Biochemist: An arginine on one of the target's helices faces three acidic side chains of the starting binder. The target is a PAS domain-containing protein from Fodinicurvata, possibly just one domain of it, and the binder is a 67-residue minibinder.

Target: MGIATELYTVRSARVRHVHDYWNELRGARFAPTRAEIDPADLRDLLPSILMVDIEPEPFRVRYRLVGTQVAEVSGFDFTGRYLDELGFVSLEGEFQRTYQRVWREQVPVYTRPLWPFDSELQTRYDLGVFPLSDDGRTVTRALAIEGYEEIEKKPSIQQRNFDWQRRRTIL

Starting binder: MKSFEEIAFLLIDYLEDNNIEYEVDGNTFKLSKPVDPDDYEFILDDDDDEDVLYYDEDDNSIHLKLR

Here is the predicted structure of the unmutated complex.
């Protein structure tokens, strides 16, 4: 279940690392700007990172950067695509609500998505989504980090999820 | 040597800092206006292959090679 959780329940060291980095950058503001993110500070985490644009009316999420591990786990590189175009089935709604909360509430949101939904070998991962604001008033982008520590400990599950998703998305 | 993701991120920084609109499709950045590749060659380290950021003048795009 991908219900939003509190930071202290997040298992992923990667998600906590991005939280600490993001929180230091923003200081007293609700979010840092995109330009303040220095990829050299996140170097080892970049394969698990996404960056998105958030469009408000209608609400849409567009991927600007998809880390190579995210693409591998998902079965394809969806950089440049909208979330609502990807065929993630039940996960689309969960991700949509997560980004909507970040945009509306202007705070980070943490979830544990279940991947894939229809298999008894489903595996949860940690997702952290962090607002970015160029004008200090609205959320126009988000930085997201997918903590795959549980998947990485079980390569056979990771391989099975990859093959299942590739079949779905190719069609 | 920088990762594919770090180079992509730095390219995005450059384009946005210079008010160059762009669309991304996988490894391809389609630009709203022409660029001079010399202006962003600093993104690459000395040991990076110079073809990592290939500028195609014909369709005004930057192609980022996978590693």
């Amino acid at each position: 279940m991908g219900i939003a959780t509190e930071l202290y329940t997040v298992r992923s060291a990667r998600v906590r690392h991005v939280h600490d980095y993001w929180n230091e950058l923003r200081g007293a503001r609700f979010a840092p700007t995109r330009a303040e993110i220095d990829p050299a500070d996140l170097r080892d985490l970049l394969p698990s990172i996404l960056m998105v644009d958030i469009e408000p009316e209608p609400f849409r999420v567009r991927y600007r950067l998809v880390g190579t591990q995210v693409a591998e786990v998902s079965g394809f590189d969806f950089t440049g695509r909208y979330l609502d175009e990807l065929g993630f089935v039940s996960l689309e709604g969960e991700f949509q609500r997560t980004y909507q909360r970040v945009w509306r509430e202007q705070v980070p949101v943490y979830t544990r998505p279940l991947w894939p939904f229809d298999s008894e070998l489903q595996t949860r991962y940690d997702l952290g989504v962090f607002p970015l604001s160029d004008d200090g008033r609205t959320v126009t982008r988000a930085l997201a980090i997918e903590g795959y520590e549980e998947i990485e400990k079980k390569p056979s599950i990771q391989q099975r999820n990859f093959d299942w998703q590739r079949r779905r998305t190719i069609l | 040597m920088k990762s594919f993701e770090e180079i992509a991120f730095l390219l995005i920084d450059y384009l946005e800092d210079n008010n160059i609109e762009y669309e991304v499709d996988g490894n391809t950045f389609k630009l709203s206006k022409p660029v001079d590749p010399d202006d962003y060659e600093f993104i690459l380290d000395d040991d990076d292959d110079e073809d990592v950021l290939y500028y195609d003048e014909d369709d005004n795009s930057i192609h980022l090679k996978l590693r």

Structural biologist: That is the target's R34, pairing with D13, E16 and D17 on the binder's first helix. Every structure and effect on binding here comes from a computed model of the interface, not from measurement.

Biochemist: The first design combines E5D, I12M and L66K. E5 touches the target's L46, P47 and T68, I12 meets its M51, and L66 has no steady partner. Would these swaps tighten or loosen the grip?

Structural biologist: Tighten it, in the prediction, making this the running best. D5 keeps the hydrogen bonds to target T68 and trades P47 for G67, while M12 adds L65. K66 makes no steady contact. No swap can take sole credit.

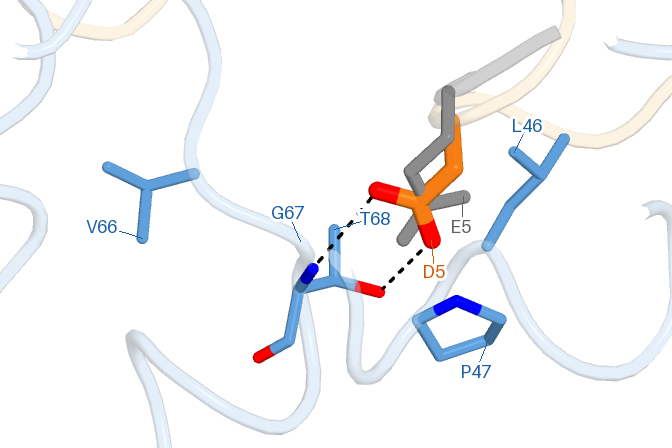
E5D beside target L46, G67 and T68, with the old side chain gray, the new one orange and target residues blue. These views use one predicted model apiece and draw its polar contacts as dashes; the discussion ignores those that don't recur across predictions.

Biochemist: Does D5E, reverting the residue against target L46, G67 and T68, reduce binding?

Structural biologist: No, predicted binding holds, and D5 stays. Glutamate makes the same contacts, so either acid seems to serve, and the earlier gain probably owes more to the other swaps.

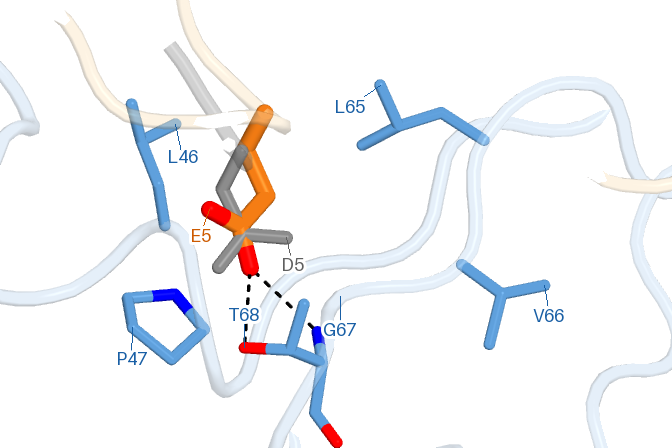
D5E near target L46, G67 and T68.

Biochemist: D13 forms a salt bridge with target R34. Does D13S weaken the interaction?

Structural biologist: No, the modelled interaction tightens, and S13 joins the running best. Serine hydrogen-bonds to R34 instead. With the binder's E16 and D17 already there, a third acid may be surplus.

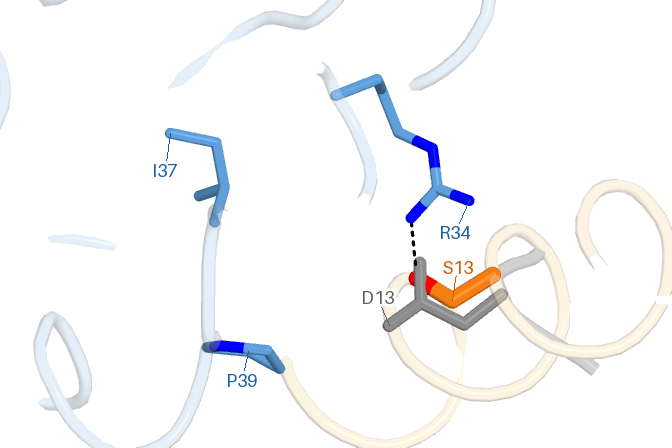
D13S with target R34, I37 and P39.

Biochemist: F9 rests against the target's I37, P39, M51 and L65. Is binding impaired by F9I?

Structural biologist: Yes, it is predicted to be, so F9 stays. Isoleucine loses I37, though its backbone hydrogen-bonds to R34. The smaller, branched side chain probably fills this hydrophobic patch less well.

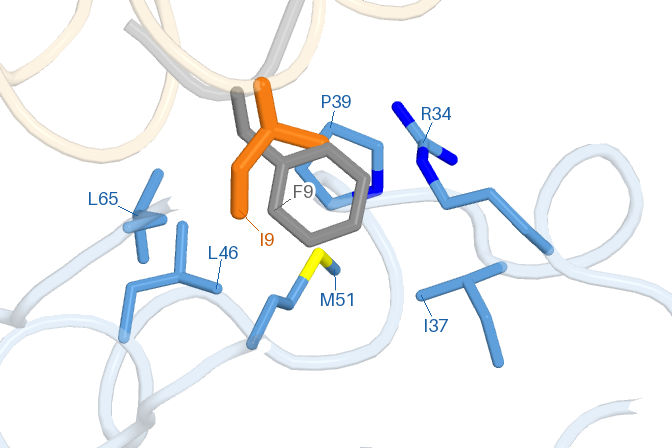
F9I among target I37, P39, M51 and L65.

Biochemist: E16 bridges the target's R34 and R141. Would E16R tighten or loosen the grip?

Structural biologist: Loosen it greatly, by the prediction, and E16 remains. Arginine pairs with target D53, but forfeits both original bridges and sits near R64 and R141, which likely repel it.

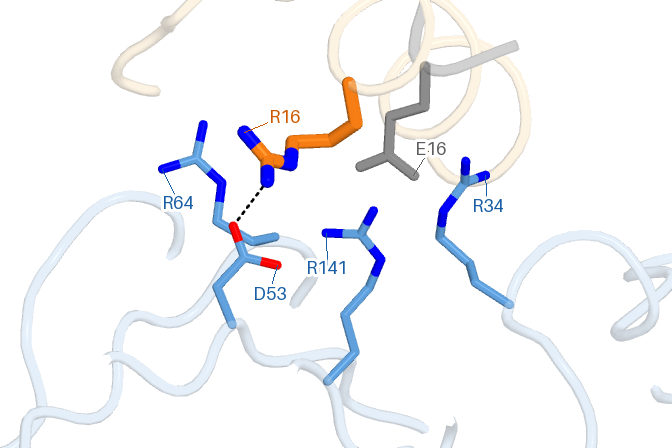
E16R amid target R34, D53, R64 and R141.

Biochemist: D25, on the binder's first strand, only grazes target T79. Does D25E reduce binding?

Structural biologist: No, computed binding holds, and the running best is unchanged. Glutamate has just as little contact, so the extra length apparently finds nothing useful.

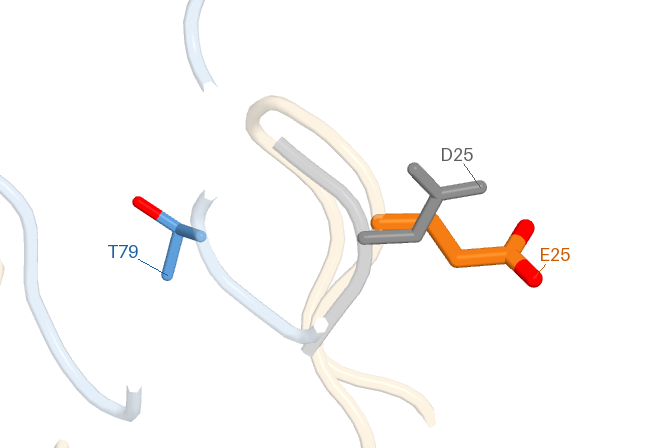
D25E near target T79.

Biochemist: Next come D5W, E6R and F9Y. D5 hydrogen-bonds to target T68, E6 pairs with R43, and F9 covers the hydrophobic patch. Do they weaken the interaction?

Structural biologist: Yes, severely in the model, so all are dropped. W5 reaches the target's I49, M51 and L143 but gives up T68. R6 loses the salt bridge, and Y9 adds hydrogen bonds to R34 and I37. The new contacts may not repay the lost ones, though I can't isolate a culprit.

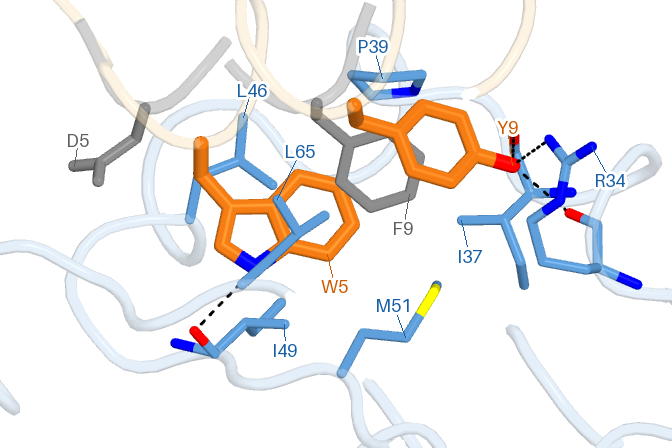
D5W and F9Y with target R34, I37, I49, M51 and L65.

Biochemist: Is binding impaired by D5E, S13D and D25E together? D5 holds target T68, S13 bonds to R34, and D25 skims T79.

Structural biologist: Yes, predicted binding suffers, and none is kept. D13 regains its bridge to target R34 while D17 loses its own, as though they compete. Each glutamate swap is about neutral alone, which points to S13D.

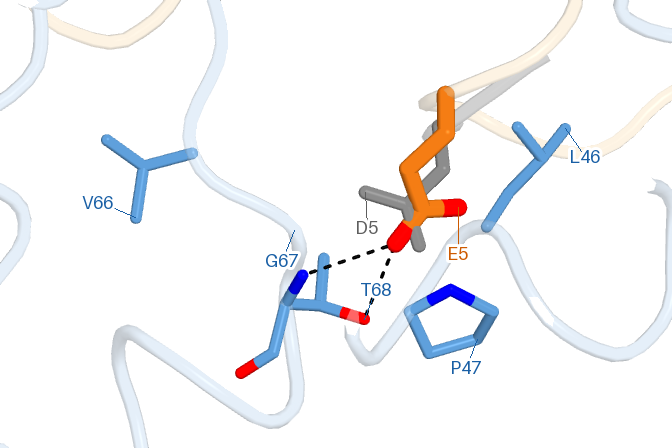
D5E against target L46, P47, G67 and T68.

Biochemist: V24 leans on target T79. Would V24A tighten or loosen the grip?

Structural biologist: Neither, likely, in the model, and V24 stays. Alanine still reaches T79, suggesting that valine's extra bulk matters little.

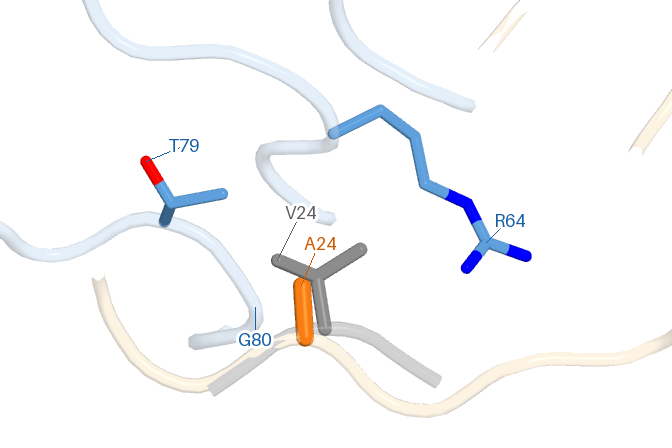
V24A near target R64, T79 and G80.

Biochemist: G26, in a binder loop, brushes the target's D77 and T79. Does G26I reduce binding?

Structural biologist: No, it is expected to hold, and we keep glycine. Isoleucine contacts D77 and makes a backbone hydrogen bond to T79. Glycine can make that bond too, so the side chain may add little.

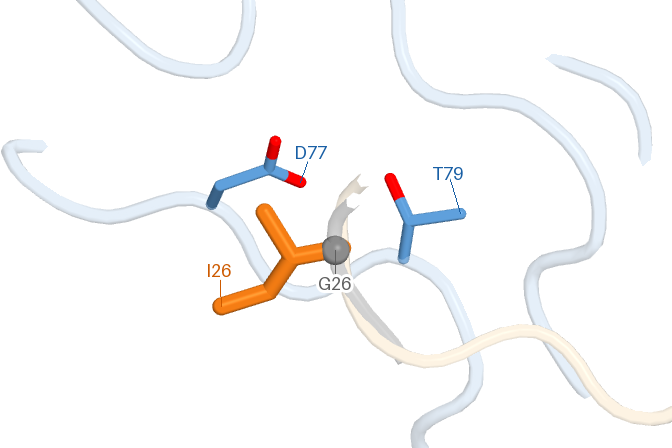
G26I beside target D77 and T79.

Biochemist: Now F4V, E6R and R67A. F4 lies on target T68, E6 meets P39, R43 and L46, and R67 has no steady partner. Do these weaken the interaction?

Structural biologist: No, the computed interaction is essentially unaffected, and the running best stands. V4 scarcely reaches T68, R6 sits near the like-charged R43, and A67 stays uninvolved. The contacts don't explain that tolerance, but the E6 salt bridge looks dispensable here.

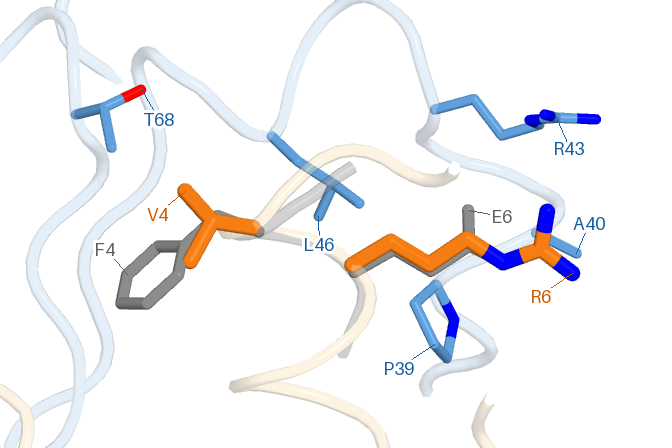
E6R and F4V near target R43, L46 and T68.

Biochemist: Y22 lies against target R64 and hydrogen-bonds to it through the backbone. Is binding impaired by Y22G?

Structural biologist: Yes, in the prediction, so Y22 remains. Glycine hardly touches R64, and the binder's E23 loses its bridge to target R62. Removing the ring probably costs packing and loosens the strand.

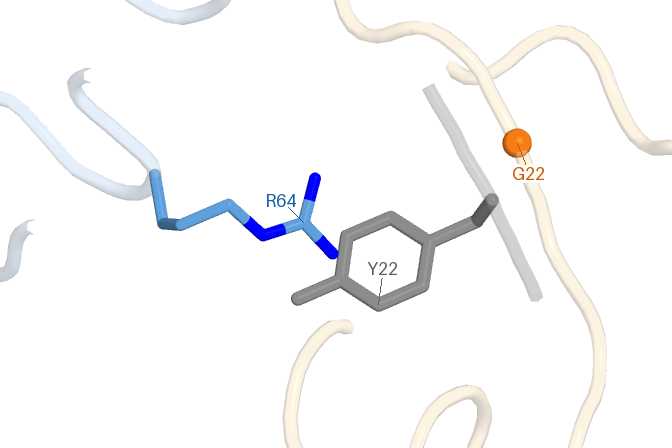
Y22G next to target R64.

Biochemist: Would E6N, D17S and Y22R tighten or loosen the grip? The old residues engage the target's R43, R34 and R64, respectively.

Structural biologist: Loosen it sharply, the model says, and they are discarded. It cannot place the binder with confidence, so there are no new contacts to read. Removing two acids and adding an arginine plausibly suits this positive surface poorly.

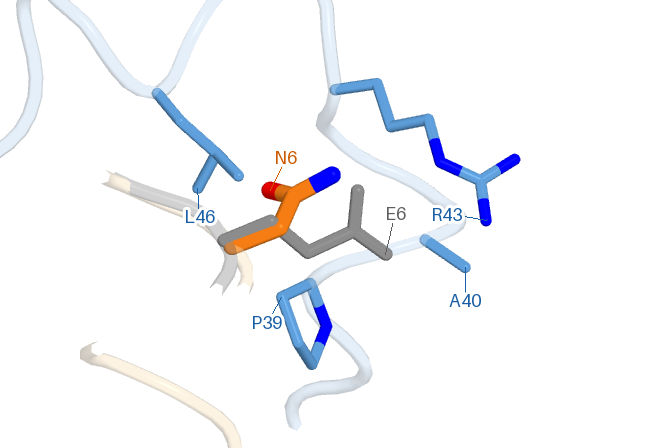
E6N near target P39, R43 and L46, with the variant laid onto the earlier design's pose.

Biochemist: Does F4Y, at the ring resting on target T68, reduce binding?

Structural biologist: No, it increases predicted binding and becomes the running best. Tyrosine still lies on T68. Elsewhere, M12 and V24 gain contact with target R64, and G26 bonds to the T79 backbone. The binder may seat better, though no hydroxyl contact explains why.

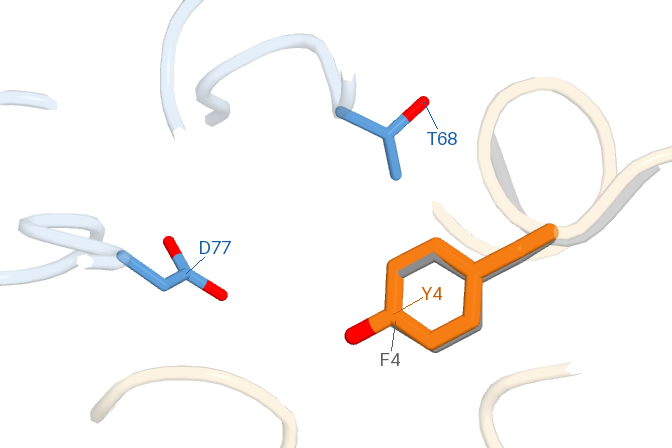
F4Y with target T68 and D77.

Biochemist: Take Y4K, F9Y and E16A. Y4 touches target T68, F9 fills the hydrophobic patch, and E16 bridges R34 and R141. Do they weaken the interaction?

Structural biologist: Yes, the predicted weakening is large, and none carries forward. K4 has no steady contact, Y9 loses target I37, and A16 touches R34 without either bridge. Any of these losses could contribute.

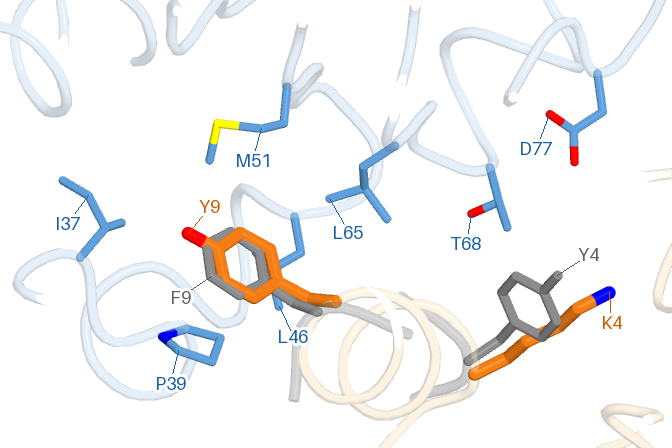
F9Y and Y4K with target I37, P39, M51, L65 and T68.

Biochemist: Is binding impaired by E16G alone, at the acid between target R34 and R141?

Structural biologist: Yes, heavily, in the prediction, so E16 stays. Glycine makes no steady contact and may also destabilize the helix. Since arginine fares badly here too, the negative charge is probably what counts.

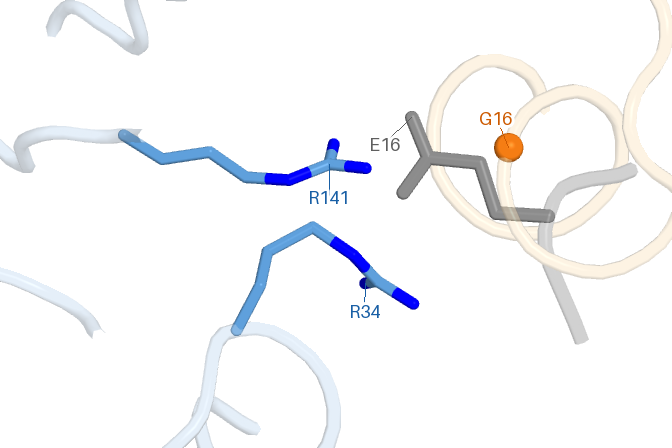
E16G with target R34 and R141.

Biochemist: E41, on the binder's second helix, has no steady target contact. Would E41A tighten or loosen the grip?

Structural biologist: Neither, likely, as modelled, and E41 is retained. Alanine makes no steady contact either, as fits a position away from the interface.

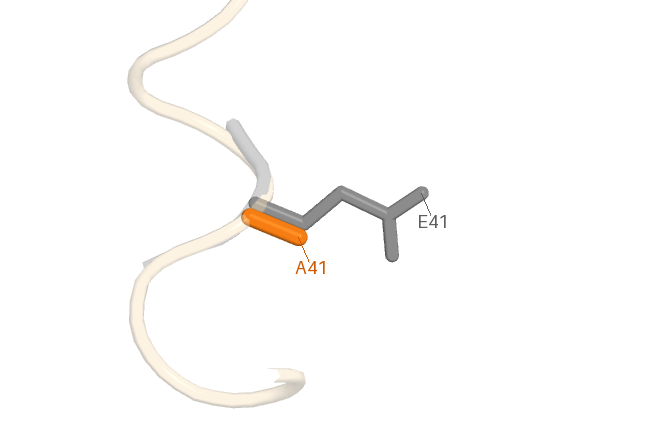
E41A, with no target residue close enough to draw.

Biochemist: Which design is best overall?

Structural biologist: The one carrying F4Y, E5D, I12M, D13S and L66K. Its predicted binding is far better than the start's, with a confidently modelled interface in which K66 now pairs with target D77.

Final binder: MKSYDEIAFLLMSYLEDNNIEYEVDGNTFKLSKPVDPDDYEFILDDDDDEDVLYYDEDDNSIHLKKR

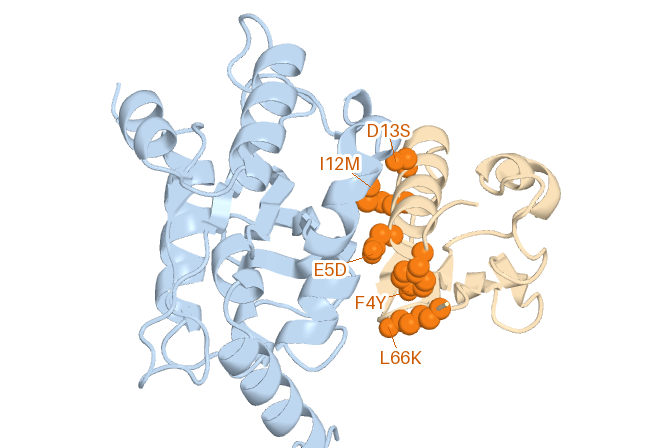
The final complex, with the target pale blue, the binder pale orange and side chains that differ from the start as orange spheres.

Biochemist: So what does this target want from a binder?

Structural biologist: The predictions favor a helix that answers both its arginines and its hydrophobic patch. On the binder, that means glutamate at 16 for target R34 and R141, and phenylalanine at 9 for I37, P39, M51 and L65. They prefer a small, neutral hydrogen-bonding residue at 13, tyrosine at 4 and either acid at 5 beside target T68. Methionine at 12 fits, though it is never tested alone. On the strand, they favor tyrosine at 22 against target R64, while 24, 25 and 26 tolerate the swaps tried. They argue against removing or reversing the charge at 16, shrinking 9 to isoleucine, stripping the ring from 22, or crowding target R34 with a third acid.